Target, a SET domain-containing protein from unclassified Aureispira (possibly just one domain of it): MSQQIPHIFVAHSTLHGQGVFTGAKINAGSIIEICPILYLPKNDIVALQTTIINDYYFEWGTNLDAGALALGYGSIYNHSFKPNAYYNVDMENNTLSIYALRTITPGDEITINYNGDPEDDSPLWFESK

Starting binder, a nanobody: QVQLQESGGGLVQPGGSLRLSCAASGSSFRFINMGWYRQTPGNQRELVATIFSGGNTKYADSLKGRFTISRENAENTVYLQMNSLKPEDTAIYYCKYLDVEPDEDYSSYWGQGTQVTVSS

Predicted structure:
Amino acid sequence: MSQQIPHIFVAHSTLHGQGVFTGAKINAGSIIEICPILYLPKNDIVALQTTIINDYYFEWGTNLDAGALALGYGSIYNHSFKPNAYYNVDMENNTLSIYALRTITPGDEITINYNGDPEDDSPLWFESK
Amino acid sequence: QVQLQESGGGLVQPGGSLRLSCAASGSSFRFINMGWYRQTPGNQRELVATIFSGGNTKYADSLKGRFTISRENAENTVYLQMNSLKPEDTAIYYCKYLDVEPDEDYSSYWGQGTQVTVSS
């Protein structure tokens, strides 16, 4: 199942490359997007290490040795250590969902913490591999 | 306001097991994650384990699968099963819940801590 609220859009980001933005207010706790994922088996992860995909997939699977490329806008949301959104994984249904952590003002970029926990200050490099 | 109460700590011999629990009371909106941290004197609290609202978990690398985080009945109670306990696991264990606040932000809530002591 996939779902995306109206008025979010992709645009150039001051943080990194492209980002996801909102044209409308999003209340804290609201669902922003339910992203289906493209499952990347362990062997594919090895092959993808030298490609741009290596910077975009999420860790997946019971041992976190597989990957997931979140579809919709799911792989375009940028990272922040002070995010306004968070993501939730559902490995049974192979979805990744974006929720507002706090109320998001029109015009703002929607950001998540790639560590999963909005308060996790851990360096990103160990999660992207 | 959310209030957290840990229980299940105590004195145990090396190789033993303990199960910690943390119950939340008060009003909440949506918990993002629930986790366990531990602290020894003179050190910062360190992550032990986190369980996210979707059910996925994250553990500190150093624990080698000896600890398991879980929750019961999707209620506001989280557990930490600690097996094969070692003296270095001696610490105050704190639960932490992260809750989305309805007005414009989120809050982290901490328990009071429960002492775990592993010694012969």
């Amino acid at each position: 199942m996939s779902q995306q609220i109206p008025h979010i859009f992709v645009a150039h980001s001051t943080l990194h490359g492209q980002g996801v933005f909102t044209g409308a207010k999003i209340n804290a706790g609201s669902i922003i997007e339910i992203c289906p994922i493209l499952y990347l088996p362990k062997n594919d992860i090895v092959a993808l290490q030298t490609t741009i995909i290596n910077d975009y997939y999420f860790e997946w699977g019971t041992n976190l040795d597989a990957g997931a490329l979140a579809l919709g806008y799911g792989s375009i949301y940028n990272h922040s250590f002070k995010p306004n959104a968070y993501y939730n994984v559902d490995m049974e249904n192979n979805t990744l969902s974006i929720y507002a952590l706090r109320t998001i003002t029109p015009g703002d970029e929607i950001t998540i913490n790639y560590n999963g926990d909005p308060e996790d200050d851990s360096p990103l490099w160990f999660e992207s591999k | 306001q959310v209030q957290l109460q840990e229980s299940g700590g105590g004195l145990v011999q090396p190789g033993g097991s303990l199960r910690l629990s943390c119950a939340a009371s008060g009003s909440s909106f949506r918990f993002i994650n629930m986790g366990w941290y531990r602290q020894t004197p003179g050190n910062q609290r360190e992550l032990v384990a986190t369980i996210f609202s979707g059910g996925n978990t994250k553990y500190a690398d150093s624990l080698k699968g000896r600890f398991t985080i879980s929750r019961e009945n999707a209620e506001n109670t989280v557990y930490l099963q600690m097996n094969s306990l070692k003296p270095e696991d001696t610490a105050i264990y704190y639960c932490k819940y992260l809750d989305v606040e309805p007005d414009e932000d989120y809050s982290s809530y901490w328990g009071q801590g429960t002492q775990v002591t592993v010694s012969s």

Numbering is sequential along each chain, with no antibody scheme. The target's site spans strand residues Y86, N88 to D90, Y99 and A100, and loop residues A28 to I31, L101 to T103 and N115 to D120. Initially, the binder's CDR1 touches target G29, Y86, Y99 and D117, its CDR2 meets N88, V89, G116 and D117, and its CDR3 reaches A28, Y86, L101, R102, P118 and E119.

Every structure, and the effect of every substitution, is computed rather than measured. Each variant is made from and compared with the baseline, the best design so far. All substitutions are in the binder.

Q: In which direction do F to H at position 52 and D to S at position 103 push predicted binding?

A: Sharply downward, with no reliable pose. Binder F52 lies against target G116 and D117, while binder D103 only grazes target T103. A smaller, more polar ring may cover that loop poorly, but the two effects cannot be separated.

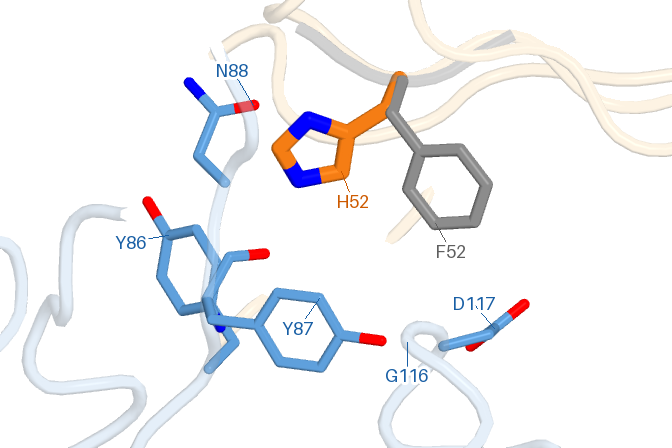
F to H at position 52, overlaid on the baseline pose near target Y86 to N88, G116 and D117, with the old side chain gray, the new one orange and target residues blue. In every panel, a dashed line is a polar contact in that particular model; only those that persist from model to model count as bonds in the text.

Q: Is S to R at position 108 an upgrade?

A: No, more of a sidegrade in predicted binding. In CDR3, a glancing contact with target E119 becomes a salt bridge, and binder Y106 gains a hydrogen bond to E119 too. Binder K96 already pairs with that glutamate, so a second positive charge may add little. S108 stays.

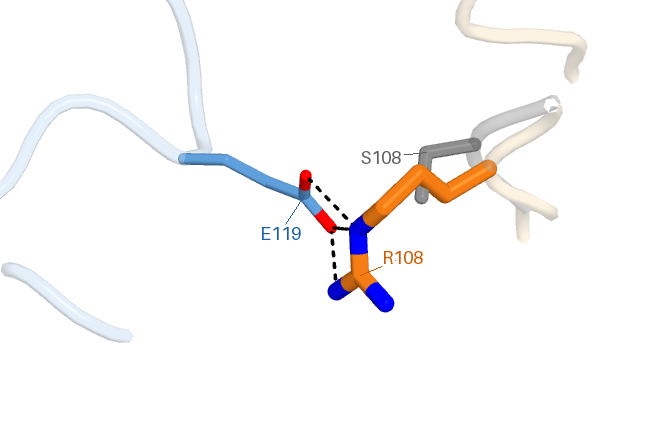
S to R at position 108, beside target E119.

Q: Does S to N at position 53 affect how the binder binds?

A: It seems to: predicted binding weakens. The CDR2 serine hydrogen-bonds to target N88, which asparagine only brushes. Binder F29 also loses its packing on target G29, though binder Y106 gains a bond to target E119. The larger side chain may fit poorly here, and it is dropped.

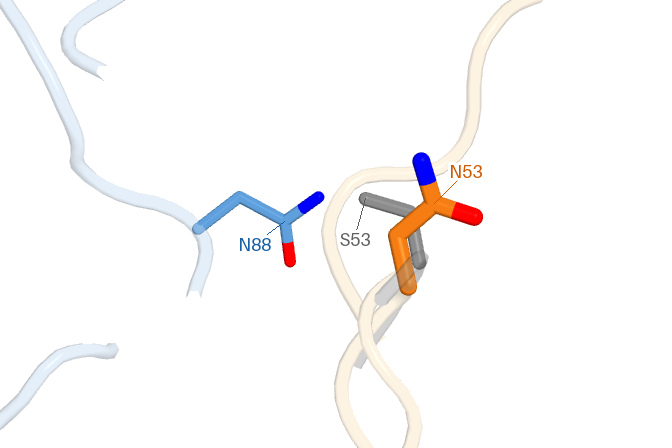
S to N at position 53, beside target N88.

Q: What is the verdict on N to Q at position 33 with Y to V at position 106: tighter, looser or the same?

A: Much looser, as predicted, and no dependable pose emerges. Binder N33 hydrogen-bonds to target D117, and binder Y106 rests on target L101, R102 and E119. Valine lacks the ring's reach and glutamine may overshoot its partner, so either could be responsible.

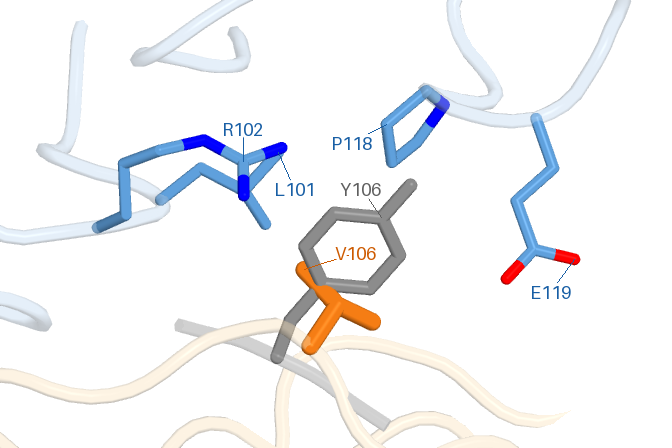
Y to V at position 106, with target L101, R102, P118 and E119.

Q: Is D to Y at position 105 worth it?

A: Probably not; binding is predicted to fall steeply, leaving the pose uncertain. This CDR3 aspartate packs against target R102 and forms a salt bridge with it. Tyrosine removes the charge and adds bulk, and either change could unsettle the loop.

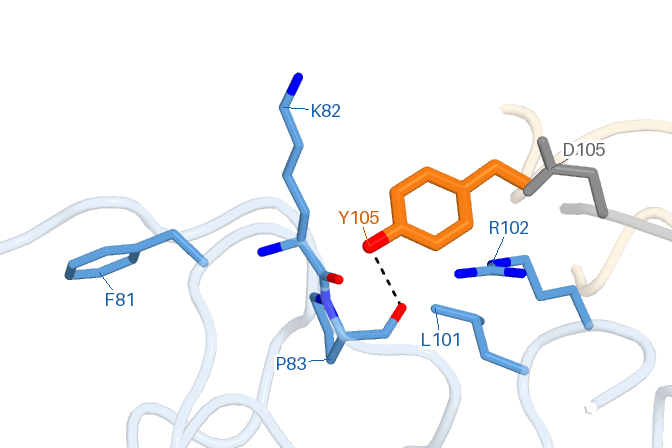
D to Y at position 105, with target F81 to P83, L101 and R102.

Q: Which way does L to M at position 98 move predicted binding?

A: Upward. Both side chains pack on target P118 and E119, but flexible, unbranched methionine may let CDR3 settle more closely. Binder V100 now packs on target G29, and binder Y106 gains a backbone hydrogen bond with target L101 and a hydrogen bond to E119. Binder N56 loses target V89. M98 enters the baseline.

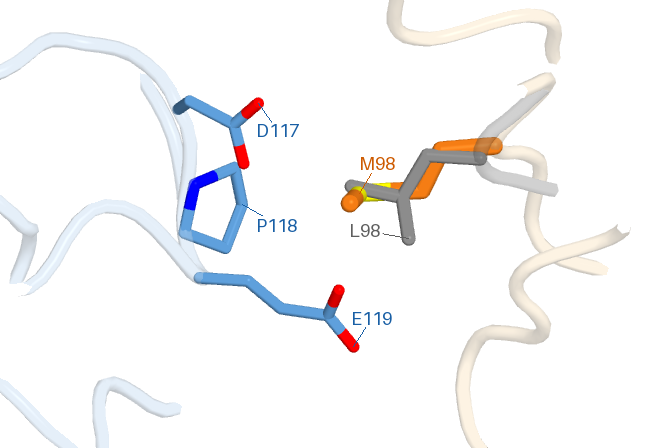
L to M at position 98, with target D117 to E119.

Q: Are G to E at position 54 and Y to D at position 106 an upgrade?

A: No, a large predicted downgrade, without a trustworthy pose. Binder G54 bonds through its backbone to target N88, where a side chain might not fit. Aspartate at 106 gives up the ring's packing and brings negative charge near target E119. Neither substitution is tested alone.

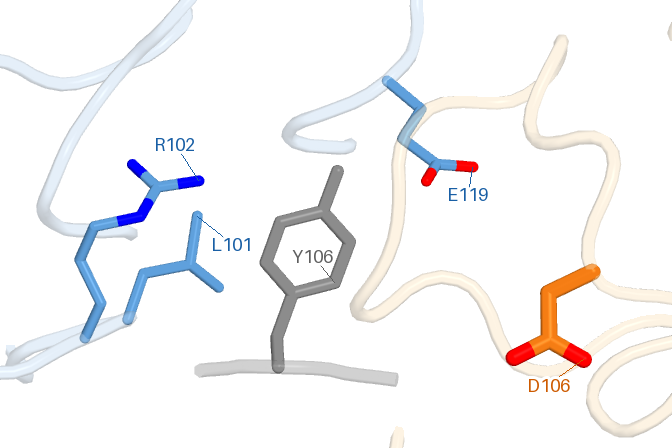
Y to D at position 106, overlaid on the baseline pose near target L101, R102 and E119.

Q: Do R to S at position 30 and D to G at position 103 affect binding?

A: They don't appear to, in the prediction. Binder R30 hydrogen-bonds to the backbone of target G29 and packs on target Y99, whereas serine holds no lasting contact. Position 103 stays marginal, and binder N56 regains target V89. The arginine may be dispensable, or the glycine may offset its loss. The baseline stands.

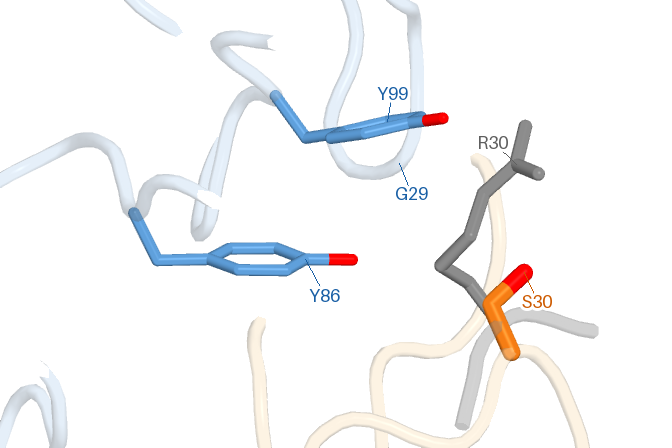
R to S at position 30, with target G29, Y86 and Y99.

Q: Tighter, looser or the same with R to F at position 30 and E to L at position 104?

A: Far looser is the prediction, with no convincing pose. Phenylalanine cannot make arginine's side-chain hydrogen bond, and binder E104 only skims target A28 and L101 to T103. Since the serine variant tolerates losing that bond, ring bulk or the new leucine seems a likelier cause.

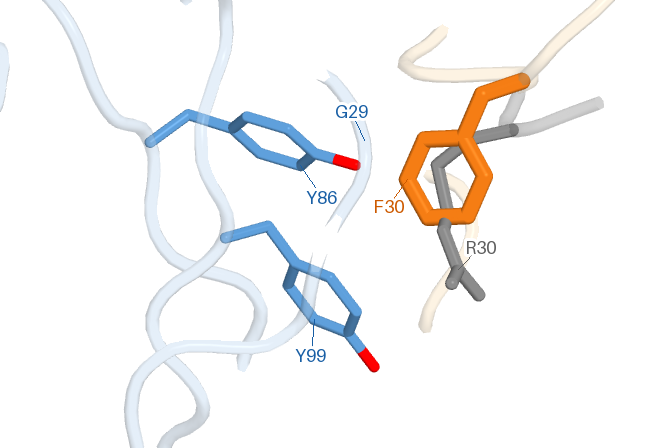
R to F at position 30, with target G29, Y86 and Y99.

Q: Is it worth trying R to E at position 30 with M to Q at position 98?

A: Probably not; a large loss of binding is predicted, and the pose is unresolved. Glutamate reverses the charge beside target G29 and Y99, while glutamine puts a polar amide where methionine packs on target P118 and E119. Either could be costly.

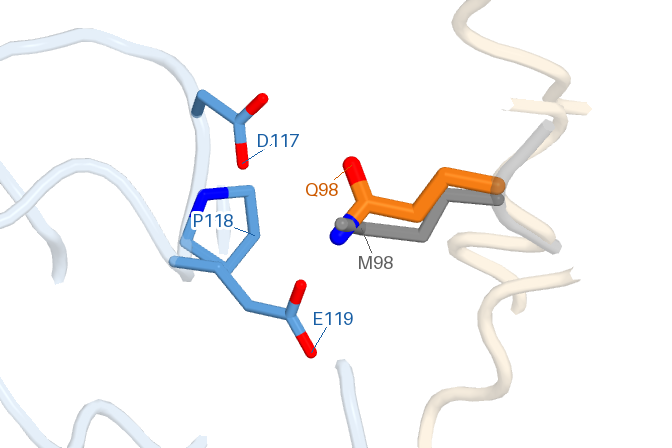
M to Q at position 98, overlaid on the baseline pose near target D117 to E119.

Q: In which direction do F to L at position 29 and S to T at position 53 push predicted binding?

A: Far downward. Binder F29 packs on target G29, but leucine merely grazes target A28. Threonine packs on target N88 in place of serine's hydrogen bond. The binder shifts, and its Y106 loses the backbone bond with target L101. The missing ring, the added branch or both may be to blame.

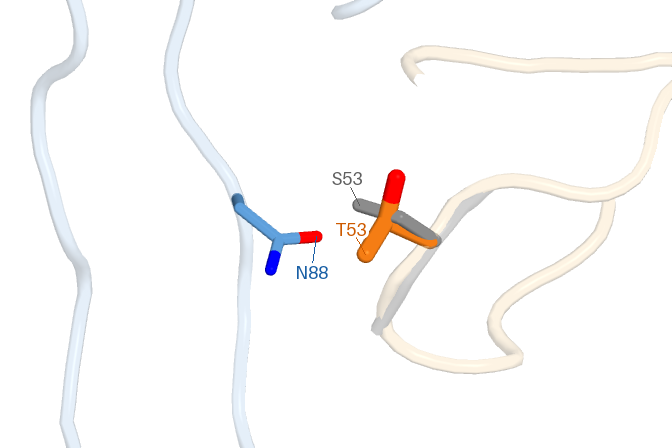
S to T at position 53, beside target N88.

Q: Are P to L at position 102 and D to G at position 103 an upgrade?

A: Yes, a predicted upgrade. Binder P102 just brushes target A28, and leucine makes no consistent contact. Glycine still grazes target A28 and T103, and binder N56 recovers target V89. These contacts explain little, though swapping out proline and adding glycine may free CDR3 to settle. Both join the baseline.

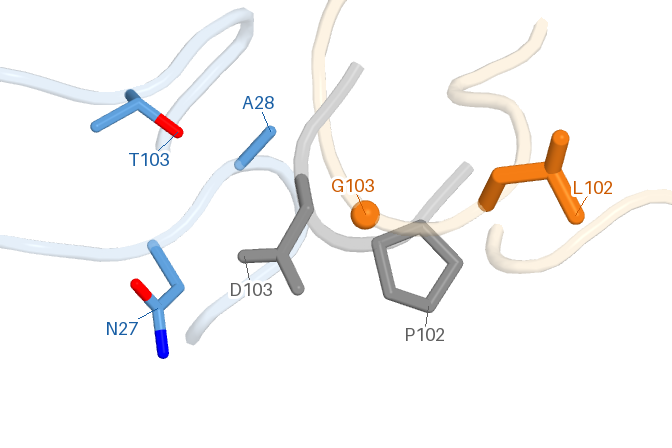
P to L at position 102 and D to G at position 103, with target N27, A28 and T103.

Q: Does E to K at position 101 affect binding?

A: It doesn't appear to; predicted binding holds level. This CDR3 glutamate has no stable partner, and lysine only skims target A28, which may be why charge matters little. Binder R30 and V100 lose packing on target G29 and L101 respectively, and binder E104 loses a backbone bond with target T103. The baseline is unchanged.

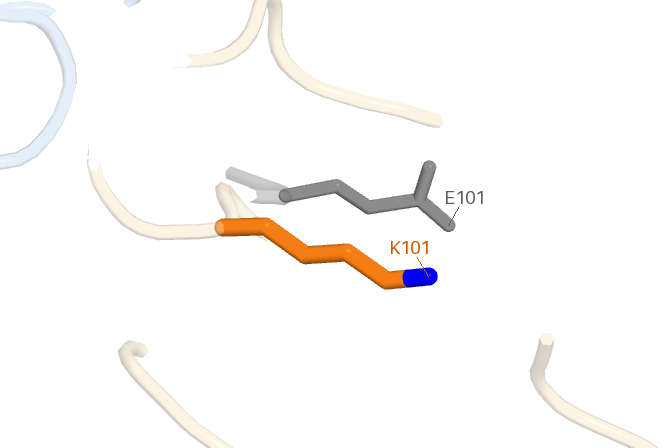
E to K at position 101, with no target residue near enough to draw.

Q: What is the verdict on S to G at position 53 with E to K at position 101?

A: Tighter, as predicted. Glycine gives up the hydrogen bond to target N88, and lysine finds no steady partner. Binder D105 trades its salt bridge with target R102 for a bond to the backbone of target T103, while binder V100 and E104 lose the same contacts as with lysine alone.

Because lysine alone is neutral, glycine likely supplies the gain, at least in this pairing. Given the losses with asparagine and the threonine variant, small size seems to matter more at 53 than the hydrogen bond. Both substitutions are kept.

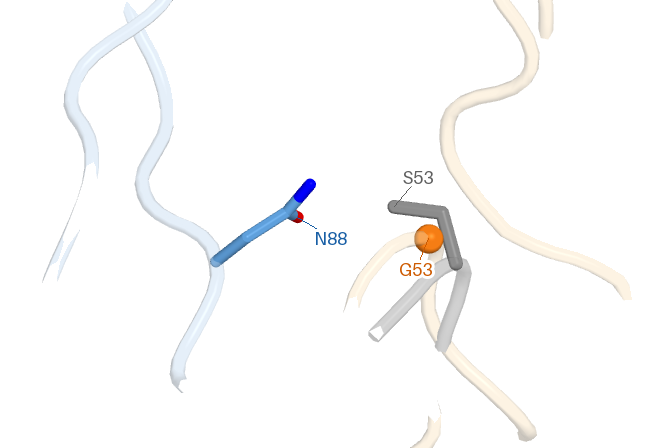
S to G at position 53, beside target N88.

Q: Are F to K at position 52 and K to R at position 96 worth it?

A: Probably not; predicted binding drops heavily, and no pose is credible. Lysine removes the ring lying on target G116 and D117. Arginine keeps the charge that binder K96 offers target E119, but changes its shape. Their shares of the loss are unknown, and neither is kept.

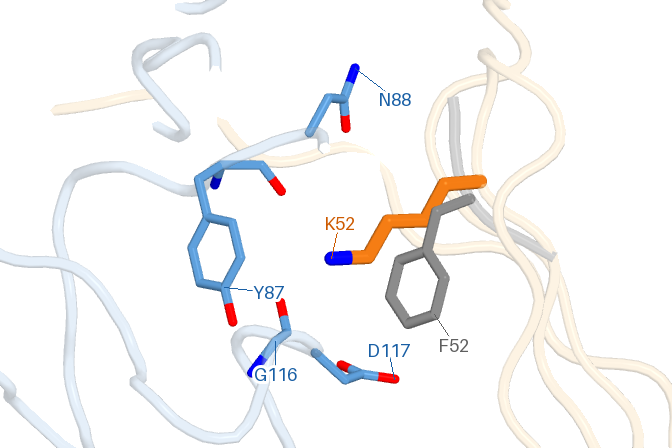
F to K at position 52, overlaid on the baseline pose near target Y87, N88, G116 and D117.

The best design overall carries G53, M98, K101, L102 and G103, and is predicted to bind far better than the start, with a confidently modelled interface: QVQLQESGGGLVQPGGSLRLSCAASGSSFRFINMGWYRQTPGNQRELVATIFGGGNTKYADSLKGRFTISRENAENTVYLQMNSLKPEDTAIYYCKYMDVKLGEDYSSYWGQGTQVTVSS

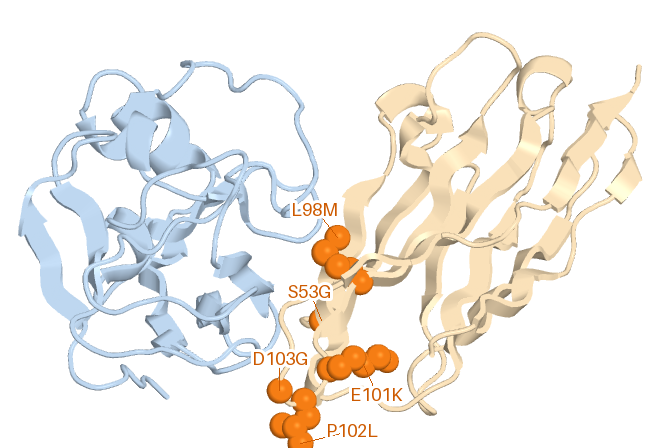
The final complex, with the target pale blue, the binder pale orange and side chains that differ from the start as orange spheres.

Against this target, the predictions favor covering the N115 to D120 loop with both packing and polar contacts. Binder F52 lies on target G116 and D117, binder I32 on target Y86 and P118, and a flexible, nonpolar M98 on target P118 and E119. Binder K58 and K96 pair with target D120 and E119 respectively, and binder Y106 and S108 hydrogen-bond to E119.

Nearby, they favor an aromatic Y106 across target L101 and R102, aspartate at binder 105 beside R102, and binder F29 and V100 against target G29. Glycine suits binder position 53, and the L102 and G103 pair suits CDR3.

They disfavor larger side chains at 53 and tyrosine at 105, and show no benefit from arginine at 108. Replacing the rings at 29, 52 or 106, or putting phenylalanine or glutamate at 30, also looks risky, though that evidence comes only from paired substitutions.